Substitutions in a minibinder against a Cytophagia uridine/cytidine kinase

The surface that the binder covers on this uridine/cytidine kinase from Cytophagia is largely helical. It presents leucine, isoleucine, tyrosine and threonine side chains among charged ones, with a few loop residues alongside. The binder is a three-helix protein of 76 residues.

Target sequence: MIVGITGGSGSGKTLFLKQLMDTFSPEQVSLLSLDNYYKERQLQPKDDQGIENFDLPESLDRERFSRDLKKLKQGKDLTIQEYTFNNDSKVPQTIHIKSTPIIVVEGIFTFYYEEIKNLLDFKIFIEAPDYLMLTRRITRDATERGYDLKDVLYRFQHHVTPSFKKYIEPMKYDADIIVPNHNNFDVALDVVITYLKNRLQPNR

Starting binder: MSEEVREEIEEIIELFEEIAEELKENGISEGDAELLEKIAEKFKEALESGEDFSIKELKALKKVFKKGKKELQKLL

The two are predicted to dock like this:
């Protein structure tokens, strides 16, 4: 069973995913994240000012992601490399992913890539108000990616917002469940967990 | 820094602080309220340093958060 989780950057996908994964054993559920499939910086598309845009569908290696997901679906384990955005202070780690009864795939373009979307058995869209998503993205970019505030605002207006409106937000109605995260998602998460627990039970 | 840019930054700071206060008072996304206060402080630092910004980008940011304030008030 393949569960797809998507939503805009800053929607709360990471917290939802963490709580979901913490409910199950590593033998029941595994994770394949799009975050490890970014192309190298020099291969990234550039905007009109020559600045790399990491927020486009062509920013990620969708073909490699699709092949790896199919391997997991066929019962094969994966070994992949962590993507570090060429951060010299961080050594990329090897990630081992088991083929498990439930495979979670996560990323901003999980529904946009048709070949990925067509493999999903259960589709979840995490939604948050635009201003909260932006708050979380500005903070992450300023603290984790070393951008000053001027650069963060530039990337927000010219990269993040256009990508969200064009490639991510329109995919919301392809979801089986839309999870609002304007405050908390506890009831929706409980519904999802209950469904997945039922799907893990052998039929008599 | 132009007077127009300075005025936009000042309006953004006030807007962020108002939203953060409303979130905290109503127990909604309190972690986001703290993040928003940190961003407001970065804008205050920019005013003091005279860092320049695009007026168009500041207005776009303000538009998102004005809409967000209205949405928050409808939940209350």
């Amino acid at each position: 069973m393949i569960v797809g989780i998507t939503g805009g950057s800053g929607s709360g996908k990471t917290l939802f995913l963490k709580q979901l994964m913490d409910t199950f054993s590593p033998e029941q559920v595994s994770l394949l994240s799009l975050d490890n499939y970014y192309k190298e910086r020099q291969l990234q598309p550039k905007d009109d000012q020559g600045i790399e845009n990491f927020d486009l569908p062509e920013s990620l290696d969708r073909e490699r992601f699709s092949r790896d997901l199919k391997k997991l679906k066929q019962g094969k384990d994966l070994t992949i490399q962590e993507y570090t955005f060429n951060n010299d202070s961080k050594v990329p780690q090897t990630i081992h992913i088991k083929s498990t009864p439930i495979i979670v795939v996560e990323g901003i373009f999980t529904f946009y890539y048709e070949e990925i979307k067509n493999l999903l058995d259960f589709k979840i869209f995490i939604e948050a108000p635009d201003y909260l998503m932006l708050t979380r993205r500005i903070t992450r970019d300023a603290t984790e990616r070393g951008y000053d505030l001027k650069d963060v605002l530039y990337r927000f207006q010219h990269h993040v917002t256009p990508s969200f409106k064009k490639y991510i937000e329109p995919m919301k109605y392809d979801a089986d469940i839309i999870v609002p995260n304007h405050n908390n998602f506890d009831v929706a998460l409980d519904v999802v967990i209950t469904y997945l627990k039922n799907r893990l039970q052998p039929n008599r | 820094m132009s007077e127009e840019v300075r005025e936009e930054i000042e309006e953004i700071i006030e807007l962020f602080e108002e939203i953060a206060e409303e979130l905290k008072e109503n127990g909604i996304s309190e972690g986001d309220a703290e993040l928003l206060e940190k961003i407001a402080e970065k804008f205050k630092e920019a005013l003091e340093s005279g860092e320049d910004f695009s007026i168009k980008e500041l207005k776009a940011l303000k538009k998102v958060f004005k809409k967000g304030k209205k949405e928050l008030q409808k939940l209350l």

All structures and effects described here come from computation, and none has been measured. Each step alters the parent, meaning the best design so far, and is compared with it. Residues numbered up to 76 below are the binder's, and those from 130 upward are the target's.

The first step, D52A/F53V, scores below the parent. In the loop before helix 3, F53 rests against the target's L149, K150 and L153, whereas valine only grazes L153. Position 52 stays marginal to K150, and E57 gains a contact with L153. The lost aromatic packing is the likelier cause, although the two substitutions are not separated.

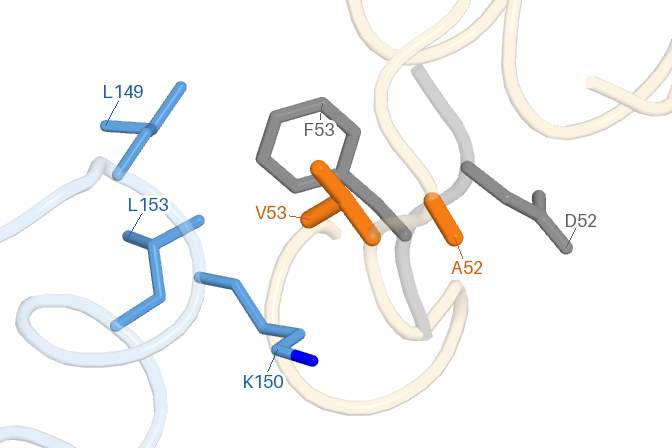
D52A/F53V beside target L149, K150 and L153, with old side chains in gray, new ones in orange and target residues in blue. Only one of the repeated predictions is pictured each time, with dashes for its possible hydrogen bonds; the text counts only contacts that most of the models share.

L23V, in helix 1, is expected to hurt considerably. The leucine makes only glancing contact with the target's Y131 and L132, yet with valine the binder cannot be placed reliably. So slight a contact does not explain the result, though a β-branched residue may suit the helix poorly.

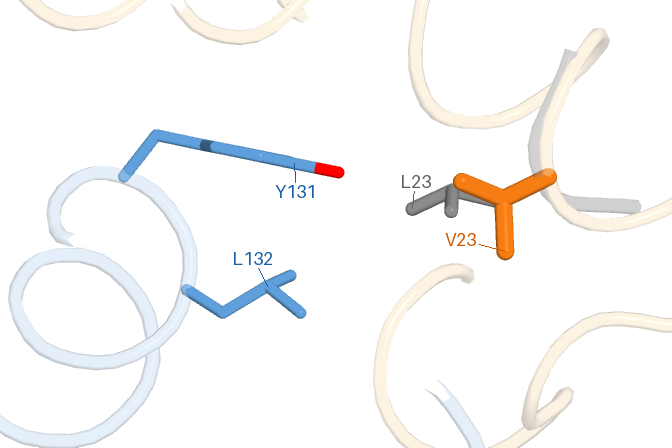
L23V near target Y131 and L132.

With D32L/K56N, the design falls far below the parent. D32, in helix 2, lies against the target's L132 and forms a salt bridge with R136, which leucine cannot do. The binder adopts a different pose, with L32 on L153, and position 56 in helix 3 loses its faint contact with Q157. The salt bridge may help set the binder's orientation, but this pair alone cannot establish that.

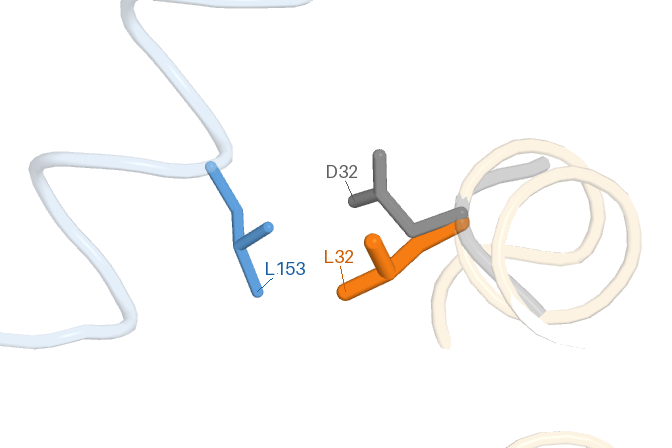
D32L and target L153, with the old binder superimposed on the new pose.

L36I, in helix 2, scores about level with the parent. Either isomer contacts the target's T135, and the neighbouring L35 loses its contact with R136. The position seems to tolerate a different shape of the same size, but the substitution is not kept.

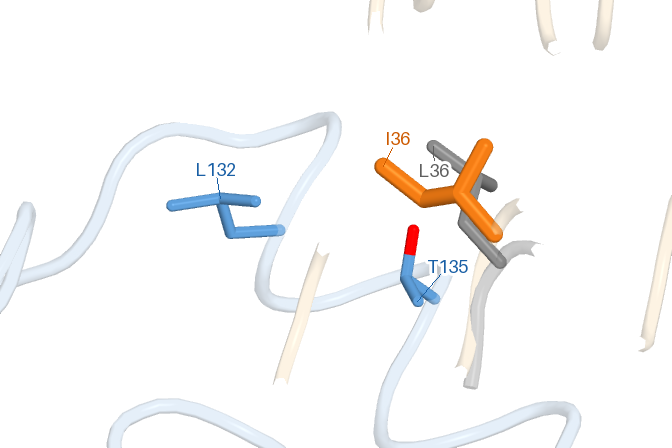
L36I with target L132 and T135.

S29V/D32H is expected to hurt badly. In the parent, the loop residue S29 hydrogen-bonds to the backbone of the target's H182, while D32 pairs with R136. Valine has no hydroxyl and histidine no negative charge, and no dependable model of the complex emerges. Either change could be responsible.

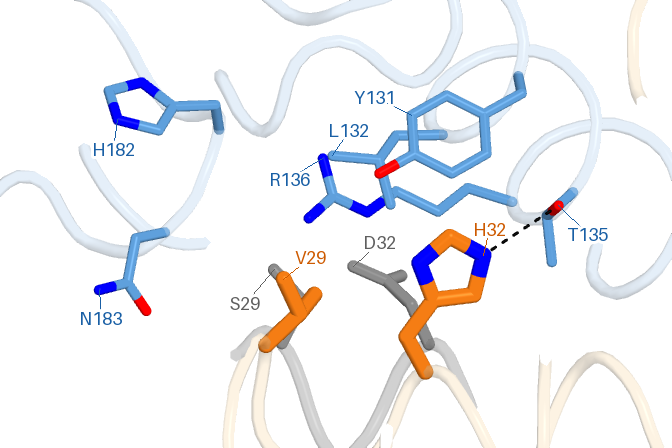
S29V/D32H among target residues including L132, R136, H182 and N183.

L23F scores far below the parent. The ring does meet the target's Y131 and L132 more fully than leucine, but I19 loses Y131, I28 loses N183 and V64 loses L134. Its bulk may therefore push neighbouring parts of the binder off the surface. Since the smaller valine also fares poorly, the position appears to depend on the particular shape of leucine.

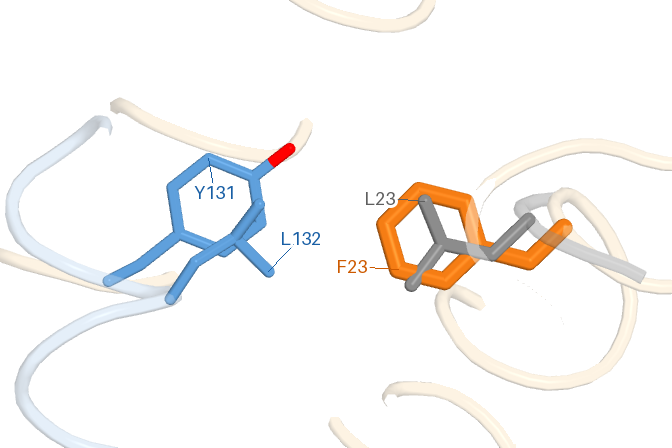
L23F beside target Y131 and L132.

In helix 3, F65I is expected to hurt severely. Phenylalanine lies against the target's Y131 and L134, an aromatic and an aliphatic partner well suited to a flat nonpolar ring. With isoleucine the placement of the binder becomes uncertain, suggesting that hydrophobicity without the ring's reach and shape is insufficient.

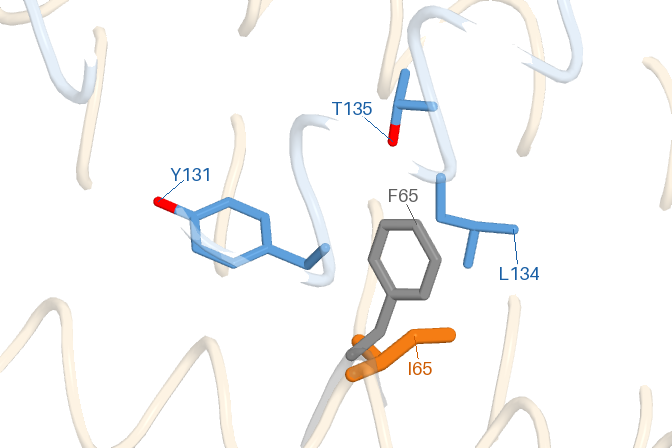
F65I with target Y131, L134 and T135.

L35Y/F53V puts the design far below the parent. In helix 2, tyrosine retains the contacts of L35 with the target's R136 and T139 and adds T135. However, V53 again gives up nearly all the packing of F53, and I19 parts from Y131. Both steps containing F53V score lower, which points toward the missing ring without clearing L35Y.

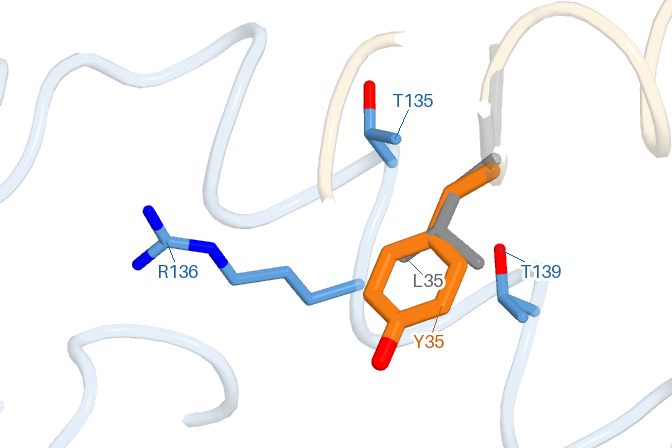
L35Y alongside target T135, R136 and T139.

I39W/G68Y also scores far below the parent. I39, in helix 2, fits against the target's T135 and I138, and G68, in helix 3, just brushes Y131. With large aromatics at both sites, no convincing bound arrangement is found. Crowding is plausible, though it cannot be assigned to either position.

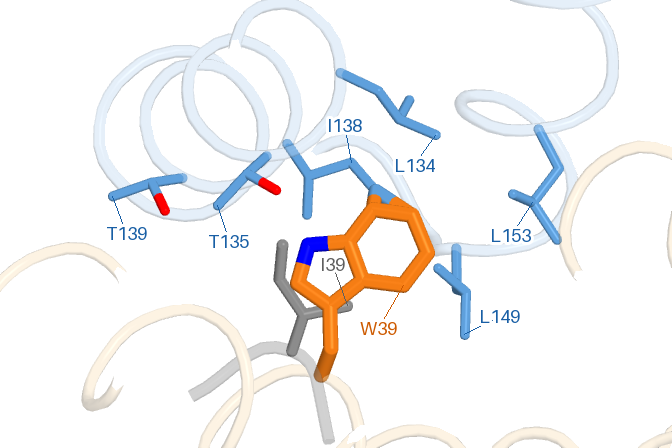
I39W amid target residues including T135, I138 and T139.

L36Y is expected to hurt greatly. Tyrosine preserves the contact with the target's T135 and adds a hydrogen bond to it, but I19 loses Y131, I28 loses N183 and V64 loses D130. Given that isoleucine is tolerated here, the larger ring probably disturbs the wider fit by more than the new bond repays.

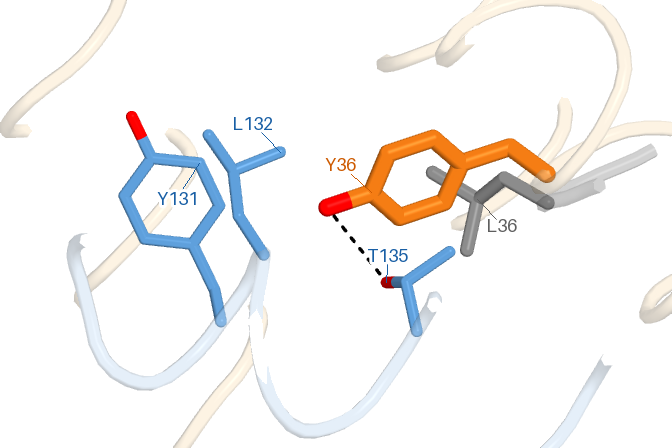
L36Y next to target Y131, L132 and T135.

D32F leaves the design far below the parent. Phenylalanine could in principle pack with the target's L132, but it offers R136 no countercharge, and the binder has no well-defined position. This single substitution shows that a change at 32 is enough to unsettle the modelled complex.

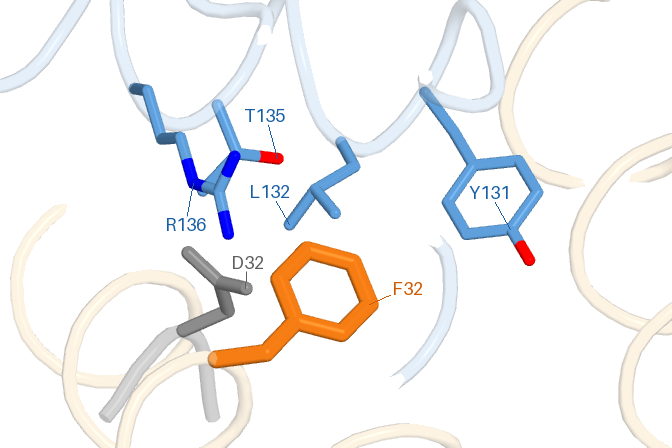
D32F with target Y131, L132, T135 and R136.

K42V/G68W is expected to hurt substantially. K42, in helix 2, reaches the target's A142 in the parent, and G68 sits close to Y131. The variant yields no trustworthy pose. Both steps that put a large ring at 68 end this way, hinting at limited room, although each carries a second substitution.

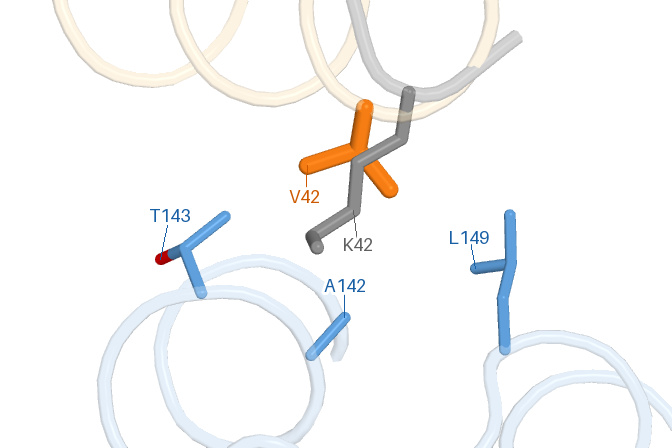
K42V near target A142, T143 and L149.

D32N scores below the parent. Asparagine is nearly the size and shape of aspartate but is neutral. The contacts with the target's L132 and R136 disappear, and the binder shifts to a pose with N32 against L153. Together with the other replacements at 32, this suggests that the negative charge itself helps hold the binder in register.

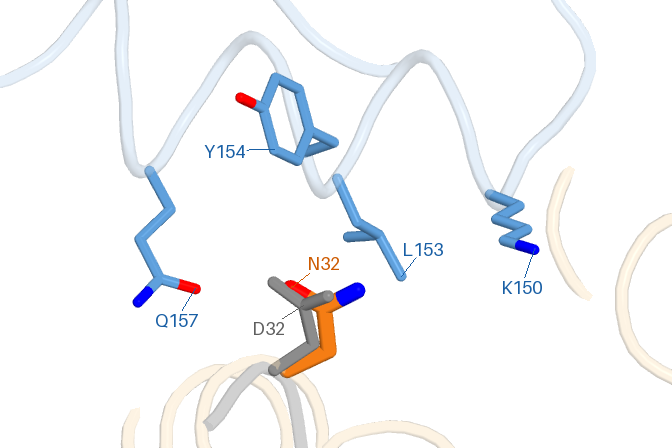
D32N with target K150, L153, Y154 and Q157, the old binder overlaid on the new pose.

I39V/K56S scores above the parent, which until now has been the starting design, and takes its place. Valine keeps the contact with the target's I138 and gives up T135, serine grazes Q157 as lysine did, and K42 gains a contact with T143. A smaller residue at 39 may let helix 2 settle more comfortably, but the contacts give no clear explanation, and neither substitution is tested alone.

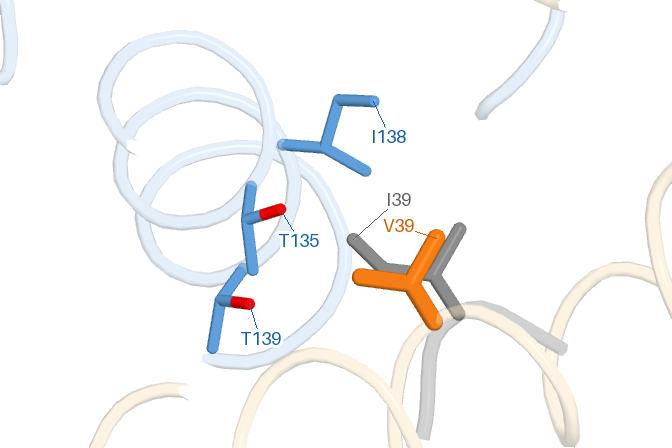
I39V beside target T135, I138 and T139.

F65Y, made on the I39V/K56S parent, is expected to help and is retained. The ring still lies against the target's Y131 and L134, and the residue now hydrogen-bonds to the backbone of Y131 and T135 and to the T135 side chain. K42 loses its recent contact with T143. Unlike isoleucine, tyrosine preserves the aromatic packing, and the gain probably comes from its hydroxyl finding polar partners.

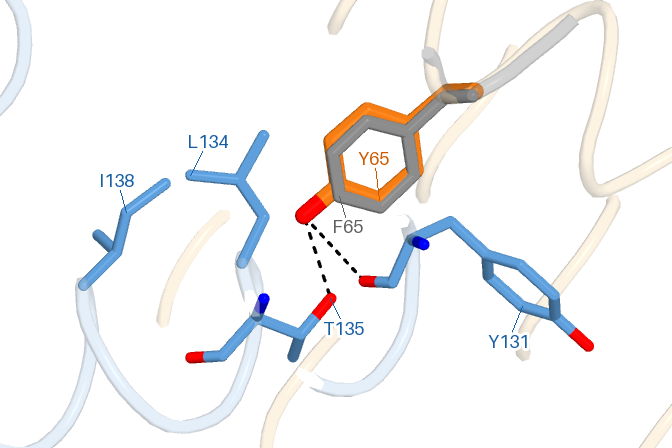
F65Y with target Y131, L134, T135 and I138.

The best design overall is thus I39V/K56S/F65Y, which scores above the start and has a confidently predicted interface.

Final binder: MSEEVREEIEEIIELFEEIAEELKENGISEGDAELLEKVAEKFKEALESGEDFSISELKALKKVYKKGKKELQKLL

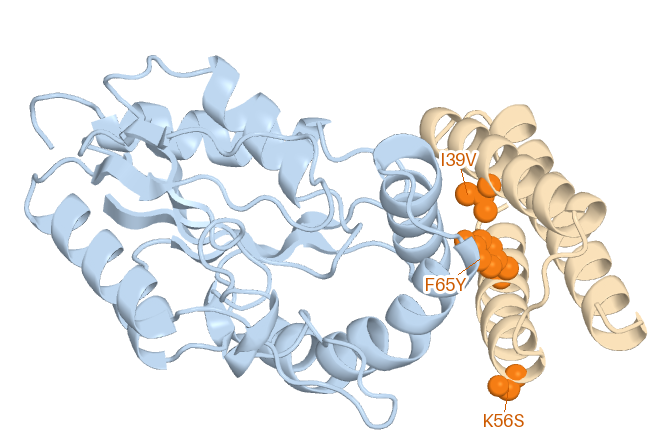
The final complex, with the target in pale blue, the binder in pale orange and the I39V/K56S/F65Y side chains as orange spheres.

Against this target, the predictions favor aspartate at binder position 32, opposite R136, and an aromatic ring at 65 on Y131 and L134, preferably tyrosine with its bonds to Y131 and T135. They also favor leucine at 23 and leucine or isoleucine at 36. On the weaker evidence of paired substitutions, they support phenylalanine at 53 over L149, K150 and L153, valine at 39 together with serine at 56, and glycine at 68. The final model further includes nonpolar packing by F43, L61 and V64, a hydrogen bond from E57 to H158 and a salt bridge from K67 to D130, though these positions are never varied.

The predictions disfavor removing the charge at 32, replacing the ring at 65 or probably 53 with a short branched side chain, and adding aromatic bulk at 23, 36 or possibly 68. A new local contact is a poor guide by itself, since the designs that gain one while separating I19 from the target's Y131 all score far below their parent.